The surface this binder covers lies at the C-terminal end of the target, a bacterial leucine-rich repeat domain-containing protein (the sequence may be a single domain of it). It comprises a short strand, a short helix and the loops around them. The binder, a 94-residue minibinder, meets it with its fourth strand and its helix.

Target sequence: MERNEAYREAEQKIEAARRSGAKELDLSVRRGGYKTPKLTALPESLGQFTQLQSLNLTNNQLTTLPEWLGQLTQLQSLNLSTN

Starting binder: GEKVRFSKLPLPSGKQKIIINGIDYEVRIRKEKIGKFVFLIFTLETKDKKSPPFYAEAVYEFDNEKEAEEFKDRTKRKADRLFNSVVRVLRRRQ

Structure prediction before any mutation:
Amino acid sequence: MERNEAYREAEQKIEAARRSGAKELDLSVRRGGYKTPKLTALPESLGQFTQLQSLNLTNNQLTTLPEWLGQLTQLQSLNLSTN
Amino acid sequence: GEKVRFSKLPLPSGKQKIIINGIDYEVRIRKEKIGKFVFLIFTLETKDKKSPPFYAEAVYEFDNEKEAEEFKDRTKRKADRLFNSVVRVLRRRQ
């Protein structure tokens, strides 16, 4: 269940951003209607993205964040709007 | 394009000092309703000012201003959750 389309899309975005050396990652879900898939869990591969400085998780269904997110020691900005 | 969720309008500030893993932080908390939006913004800065501030936000958009006002009065739980999430991130740092 946690591996819905939003989860798979997030995995693809994480990998692409990590390989490109990006410091910002946008995993927000656009408002596309009531049936747009939303994240209920973060892909664990995000924990390997140690250069990340900014993470946007807007408009998902994340009620808590996993403790491994602390591995992102360069993270300086977190957006949890509409969660 | 217009980015309403990034409005940084001034708010009456709440400042607190907290210690996470022996490191002193100053926490500034902004909570504001603007129209149909409610903003919760946390800025955490080490006391020695040698690191960039940590910024965390949660912006909630409602269908109308009445719903936003009702949510603003009941935001404590959401603010606590955002703050605890930030503390968890910072706790794992040296």
């Amino acid at each position: 269940m946690e591996r819905n389309e939003a989860y798979r899309e997030a995995e693809q975005k994480i990998e692409a951003a990590r390989r490109s050396g990006a410091k910002e990652l946008d995993l927000s879900v656009r408002r596309g209607g009531y049936k747009t898939p939303k994240l209920t869990a973060l892909p664990e591969s995000l924990g390997q993205f140690t250069q990340l400085q900014s993470l946007n998780l807007t408009n998902n269904q994340l009620t808590t964040l996993p403790e491994w997110l602390g591995q992102l020691t360069q993270l300086q900005s977190l957006n949890l709007s509409t969660n | 394009g217009e980015k309403v969720r990034f409005s940084k309008l001034p708010l009456p500030s709440g400042k607190q000092k907290i210690i996470i893993n022996g490191i002193d932080y100053e926490v500034r908390i902004r909570k504001e309703k603007i129209g149909k939006f409610v903003f919760l913004i946390f800025t955490l800065e080490t006391k020695d000012k040698k690191s960039p501030p940590f910024y965390a936000e949660a912006v909630y958009e409602f269908d109308n201003e009445k719903e936003a006002e009702e949510f603003k009065d009941r935001t404590k739980r959401k603010a606590d959750r955002l703050f605890n999430s930030v503390v968890r991130v910072l706790r794992r740092r040296q």

The structures and binding effects described here all come from computation, and none has been measured. Each trial edits the parent, meaning the best binder so far, and is compared with it.

## Trial 1: position 57

Binder Glu57, in the fourth strand, pairs its backbone with target Leu78 and Leu80 and rests against Asn79. What does p.Glu57Thr do?

The variant ranks lower and has no reliable docked arrangement. Threonine generally suits strands, but it may be too short to reach across target Asn79.

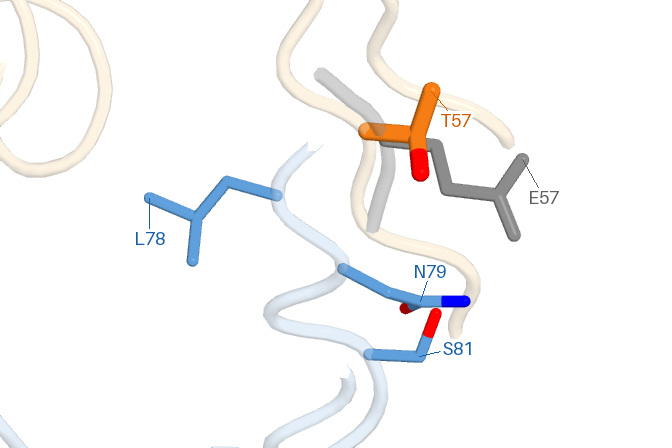
The p.Glu57Thr edit near target Leu78, Asn79 and Ser81, with the old side chain gray, the new one orange and target residues blue. In every panel, a dashed line is a polar contact in that particular model; the description keeps to bonds found in a majority of the models.

## Trial 2: position 58

Next along the strand, binder Ala58 sits against target Leu80. How does p.Ala58Glu fare?

Predicted binding is weaker, and the binder's placement becomes uncertain. A larger, charged side chain probably fits poorly against this leucine.

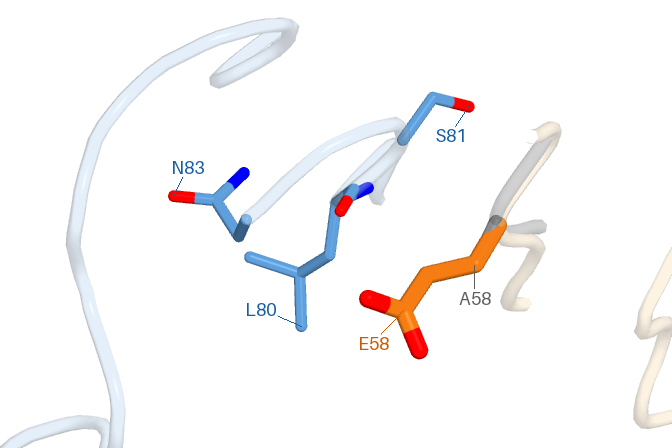
The p.Ala58Glu edit with target Leu80, Ser81 and Asn83.

## Trial 3: position 58

What if p.Ala58Ile replaces the alanine facing target Leu80 with a larger hydrocarbon?

This also ranks lower, again without a dependable placement. Since charged and nonpolar replacements both lose, lack of room is the likeliest shared cause.

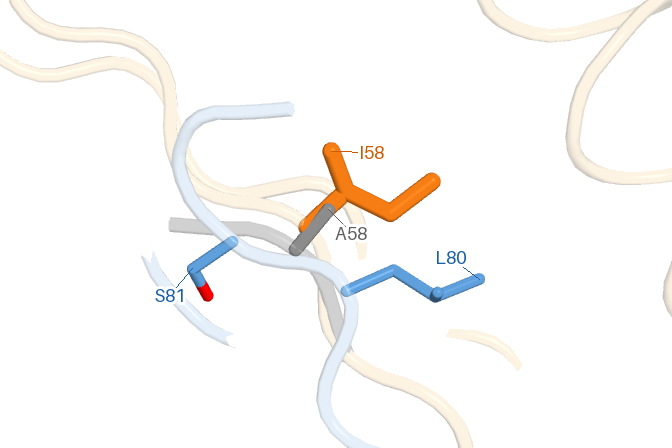
The p.Ala58Ile edit with target Leu80 and Ser81.

## Trial 4: position 81

In the binder's helix, Arg81 only grazes target Thr63. What follows from p.Arg81Leu?

Predicted affinity increases greatly, and this variant becomes the parent. Leu81 nestles against target Thr63, Thr64 and Leu80, whose methyl groups likely favor a nonpolar neighbor. Contacts shift along the helix too: binder Arg88 gains a hydrogen bond to the target's Leu65 backbone and Val89 meets target Leu75, while binder Ser85 and Arg93 give up some contacts.

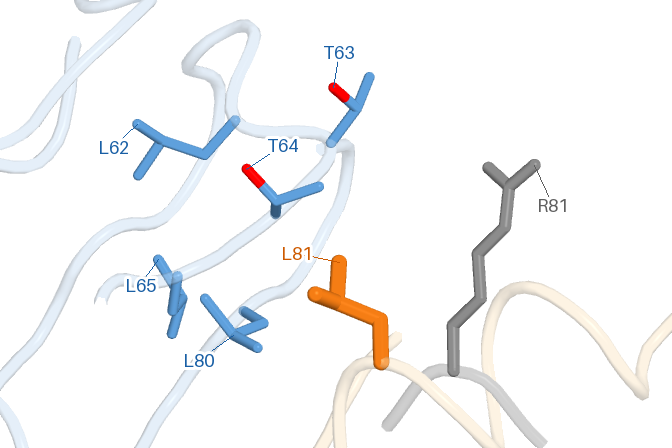
The p.Arg81Leu edit with target Leu62, Thr63, Thr64, Leu65 and Leu80.

## Trial 5: position 81

With binder Leu81 touching target Thr63, Thr64 and Leu80, does p.Leu81Met make a difference?

Predicted binding is essentially unchanged, so the parent keeps leucine. Methionine touches the same residues, suggesting that nonpolar character matters more here than exact shape.

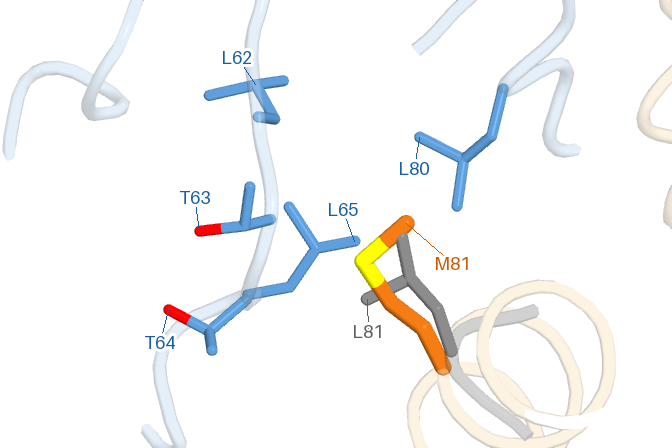
The p.Leu81Met edit with target Leu62, Thr63, Thr64, Leu65 and Leu80.

## Trial 6: position 55

Binder Tyr55, in the fourth strand, forms backbone hydrogen bonds with target Gln76 and Leu78. What is the effect of p.Tyr55Met?

The modelled interface deteriorates sharply. Met55 keeps those bonds, so the contacts do not explain the loss. The ring may help hold the binder's own strand in shape.

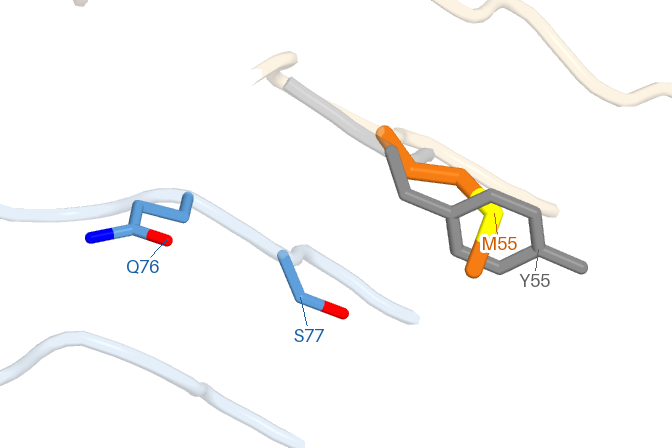
The p.Tyr55Met edit with target Gln76 and Ser77.

## Trial 7: position 55

How does a polar replacement, p.Tyr55Gln, perform where the binder pairs with target Gln76 and Leu78?

It ranks far lower. The backbone pairing survives, but binder Leu81 loses touch with target Thr64 and Leu80, while binder Ser85 and Arg93 regain contacts. Both replacements lack an aromatic ring, which may indirectly affect how the binder sits.

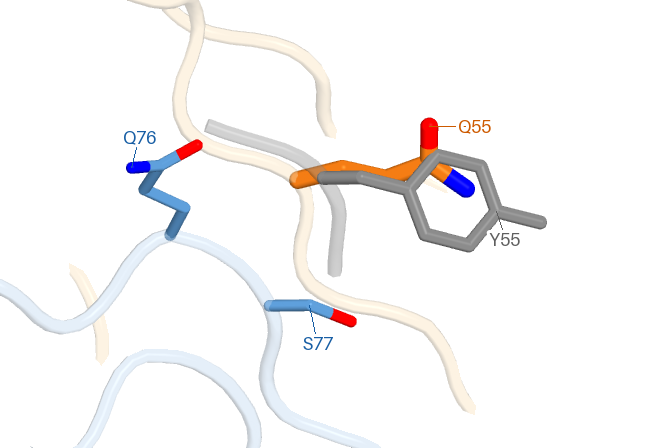
The p.Tyr55Gln edit with target Gln76 and Ser77.

## Trial 8: position 57

In this parent, binder Glu57 hydrogen-bonds to target Asn79 as well as lying against it and pairing with Leu78 and Leu80. What happens when p.Glu57Asp keeps the charge on a shorter side chain?

Predicted binding is much weaker, with no trustworthy docking. Charge alone appears insufficient: like threonine, aspartate may fall short of target Asn79, and it also suits strands poorly.

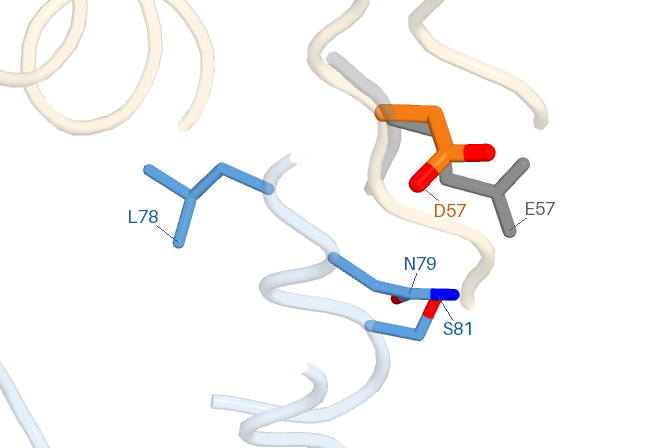
The p.Glu57Asp edit with target Leu78, Asn79 and Ser81.

## Trial 9: positions 88 and 93

On the binder's helix, Arg88 forms a salt bridge with target Glu67 and a hydrogen bond to the Leu65 backbone, while Arg93 bonds to the backbone of target Leu75. What do p.Arg88Ser and p.Arg93His do together?

The pair ranks far lower, and the complex cannot be modelled with confidence. Both replacements are shorter and largely uncharged, so they probably miss these partners, though their effects cannot be separated.

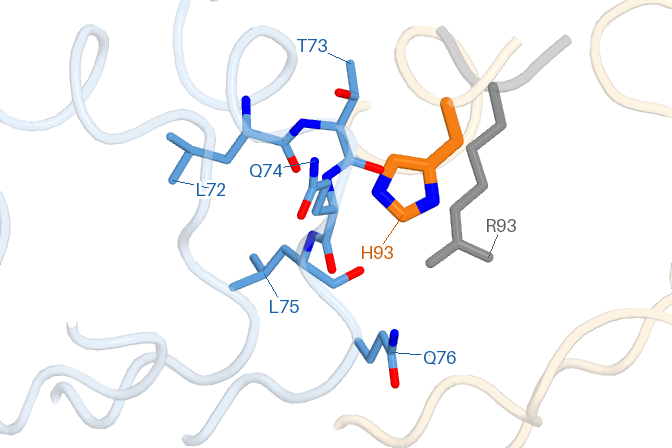
The p.Arg93His edit, with the variant overlaid on the parent's pose, near target Leu72, Thr73, Gln74, Leu75 and Gln76.

## Trial 10: positions 5 and 59

Binder Arg5 lies in a loop without lasting target contact, and Val59, in the fourth strand, hydrogen-bonds through its backbone to target Ser81 and Thr82. How do p.Arg5Asn and p.Val59Ile fare together?

The modelled interface improves, and both edits pass into the parent. Asn5 also has no persistent target contact, while Ile59 keeps the backbone bonds and adds further hydrogen bonding to target Thr82. Isoleucine may seat the strand better, but neither edit can be credited alone.

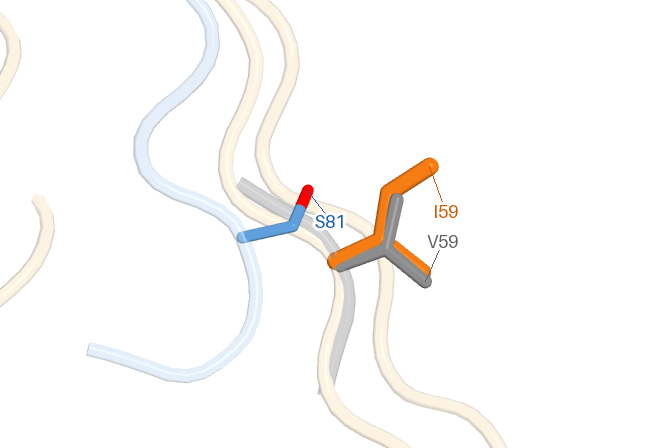
The p.Val59Ile edit with target Ser81.

## Trial 11: positions 82 and 88

In the helix, binder Leu82 lies against target Leu78 and Leu80, and Arg88 engages target Glu67 and the Leu65 backbone. What comes of combining p.Leu82Phe and p.Arg88Gln?

Predicted affinity decreases steeply. Phe82 merely brushes target Leu80. Gln88 still touches target Glu67, but without the salt bridge or the bond to Leu65. An ill-fitting ring, the missing charge, or both could be responsible.

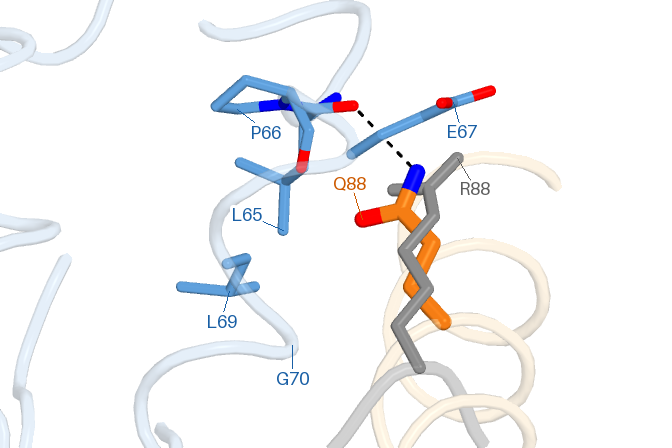
The p.Arg88Gln edit with target Leu65, Pro66, Glu67, Leu69 and Gly70.

## Trial 12: position 81

Binder Leu81 contacts target Thr63, Thr64 and Leu80. What does p.Leu81Arg, a return to the starting residue, do in the present parent?

The variant ranks far lower. Arg81 retains only target Thr64, and binder Arg88 loses its salt bridge and its bond to target Leu65. This mirrors trial 4 and supports the inference that a nonpolar residue here helps seat the helix.

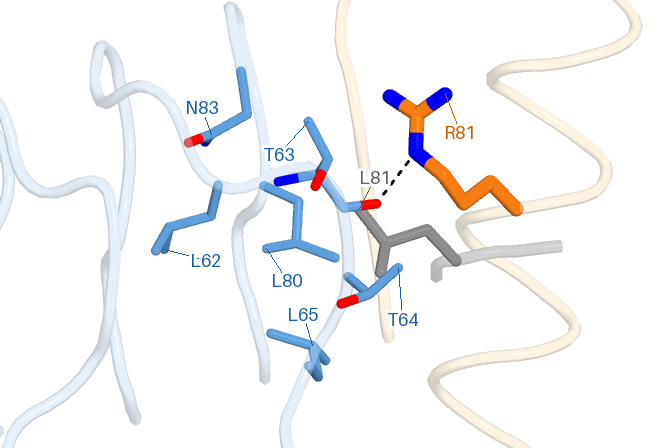
The p.Leu81Arg edit with target Leu62, Thr63, Thr64, Leu65, Leu80 and Asn83.

## Trial 13: positions 55 and 57

Binder Tyr55 and Glu57 pair with target Gln76, Leu78 and Leu80, and Glu57 also holds Asn79. What is the result of p.Tyr55Ala with p.Glu57Asp?

Predicted binding is far weaker, and no convincing arrangement emerges. Aspartate alone did as much in an earlier parent, so the alanine's share is unknown.

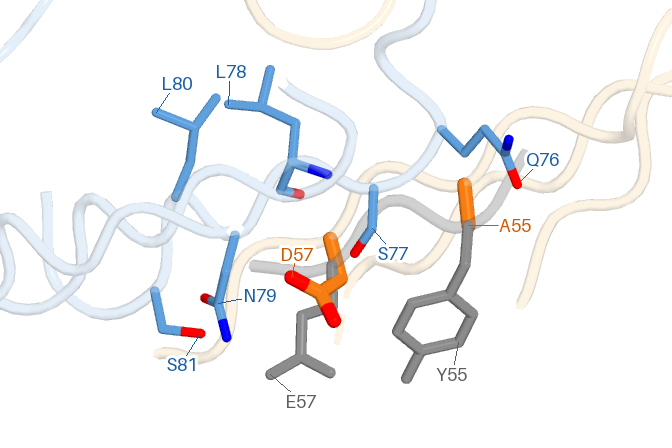
The p.Glu57Asp and p.Tyr55Ala edits with the target stretch from Gln76 to Ser81.

## Trial 14: position 59

The backbone of binder Ile59 bonds to target Ser81 and Thr82. Does swapping isomers with p.Ile59Leu matter?

The modelled interface deteriorates markedly. Leu59 keeps the backbone pairing but loses the extra bonding to target Thr82. Nearby, binder Glu57 loses its hydrogen bond to target Asn79, and Tyr60 its contact with target Thr82. Valine and isoleucine branch at the beta carbon, which favors an extended strand, so leucine may hold this segment less firmly.

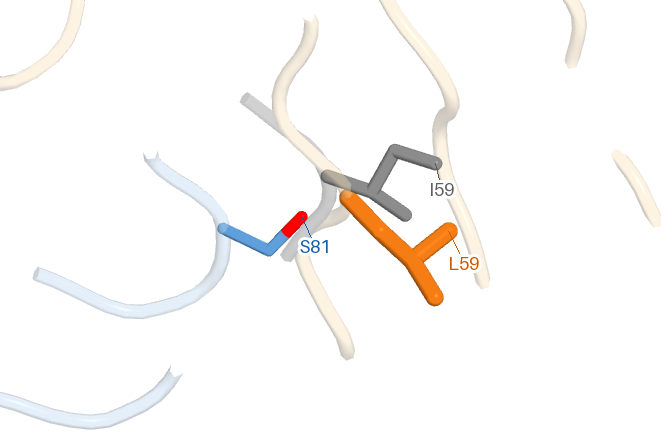
The p.Ile59Leu edit with target Ser81.

## Trial 15: position 88

What does p.Arg88Met do by itself, at the helix position that salt-bridges to target Glu67 and bonds to the Leu65 backbone?

Predicted affinity decreases. Met88 lies against both target residues but makes neither polar interaction, and binder Leu81 loses contact with target Leu80. Length and packing seem not to replace arginine's charged tip, which serine and glutamine also lack.

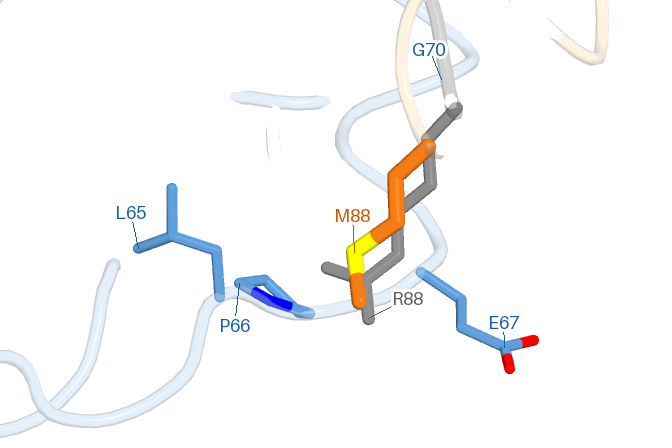
The p.Arg88Met edit with target Leu65, Pro66, Glu67 and Gly70.

## Trial 16: position 54

Binder Phe54, in the fourth strand, spreads across target Leu75, Gln76, Ser77 and Leu78. How does another ring, introduced by p.Phe54His, compare?

It ranks much lower and leaves the binder's position in doubt. The smaller, more polar histidine is probably a poor cover for the target's leucines.

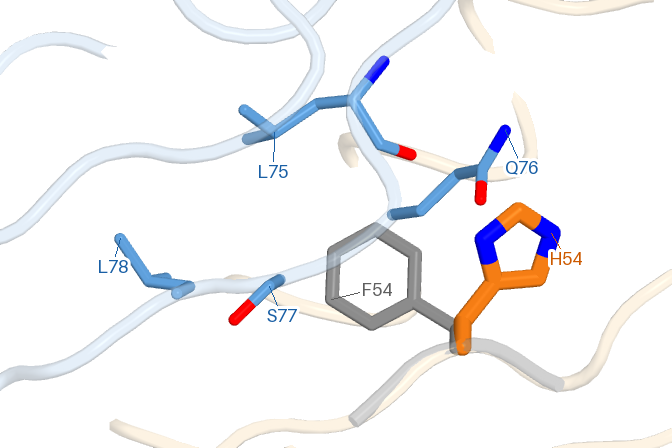
The p.Phe54His edit, with the variant overlaid on the parent's pose, near target Leu75, Gln76, Ser77 and Leu78.

## Trial 17: position 93

Near the end of the binder's helix, Arg93 now hydrogen-bonds to the backbone of target Thr73 and Leu75. What does p.Arg93Tyr change?

Predicted binding becomes much weaker. Tyr93 finds no lasting target contact, binder Val89 leaves target Leu75, and Arg88 loses its bond to target Leu65. Arginine's flexible reach and hydrogen-bond donors likely suit this loop's carbonyls better than a rigid ring does.

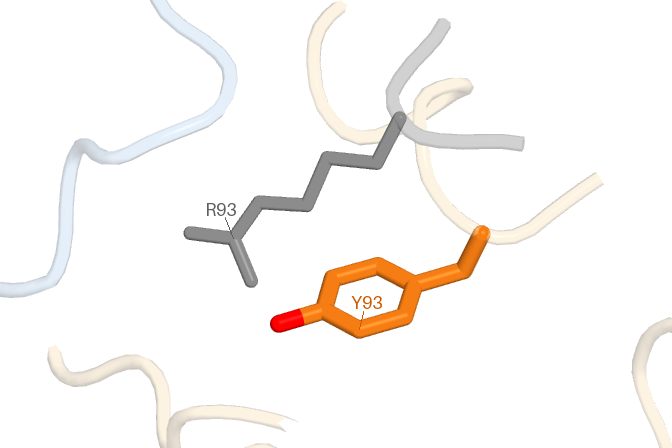
The p.Arg93Tyr edit, with the old binder overlaid on the new pose and no target residue close enough to draw.

## Trial 18: position 37

Binder Phe37, in the third strand, has no persistent contact with the target. What is the effect of p.Phe37Lys?

The variant ranks higher, and the edit is kept. Lys37 has no stable target contact either. Elsewhere, binder Tyr60 gains a hydrogen bond to the target's Asn83 backbone, and Ser85 bonds to the target's Leu65 backbone and touches Thr64. Binder Pro52, Phe54 and Leu81 shed some contacts. The benefit is presumably indirect, and the contacts do not reveal its cause.

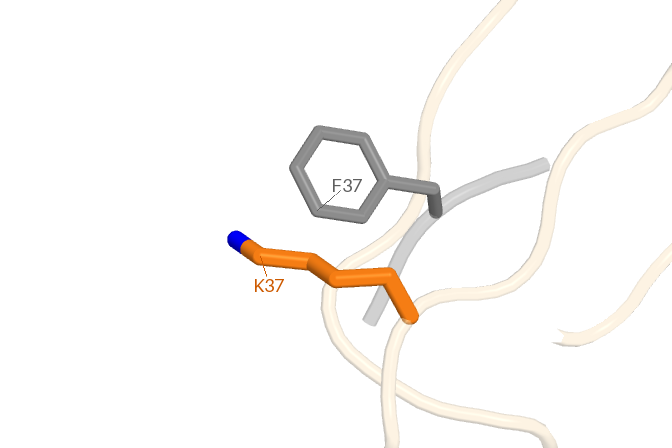
The p.Phe37Lys edit, with the old binder overlaid on the new pose and no target residue close enough to draw.

## The resulting design

The best design overall is that of trial 18, carrying p.Arg5Asn, p.Phe37Lys, p.Val59Ile and p.Arg81Leu. It ranks far higher than the starting binder, and its interface is predicted with confidence.

Final binder: GEKVNFSKLPLPSGKQKIIINGIDYEVRIRKEKIGKKVFLIFTLETKDKKSPPFYAEAIYEFDNEKEAEEFKDRTKRKADLLFNSVVRVLRRRQ

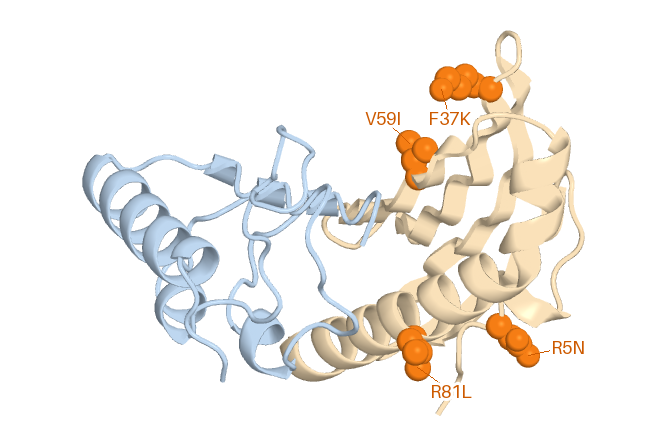
The whole final complex, with the target pale blue, the binder pale orange and side chains that differ from the start as orange spheres.

## What this target wants

The predictions favor a binder strand that pairs with the target's backbone from Gln76 to Thr82. Along that strand, they favor hydrophobic Phe54 over target Leu75 and Leu78, aromatic Tyr55, Glu57 long enough to reach target Asn79, small Ala58 against target Leu80, and a beta-branched residue at 59, here isoleucine.

On the binder's helix, they favor leucine or methionine at 81, although Leu81 is not among the final model's steady contacts. Binder Leu82 and Val89 cover target Leu80 and Leu69 respectively, but neither is tested alone. Arginine is preferred at 88, opposite target Glu67, and at 93, where it bonds to the backbone of target Leu72, Thr73 and Leu75. Away from the interface, lysine is favored over phenylalanine at 37.

The predictions argue against a polar ring at binder position 54, removing the ring at 55, shortening 57, enlarging 58, leucine at 59, arginine at 81, and giving up the arginine at 88 or 93.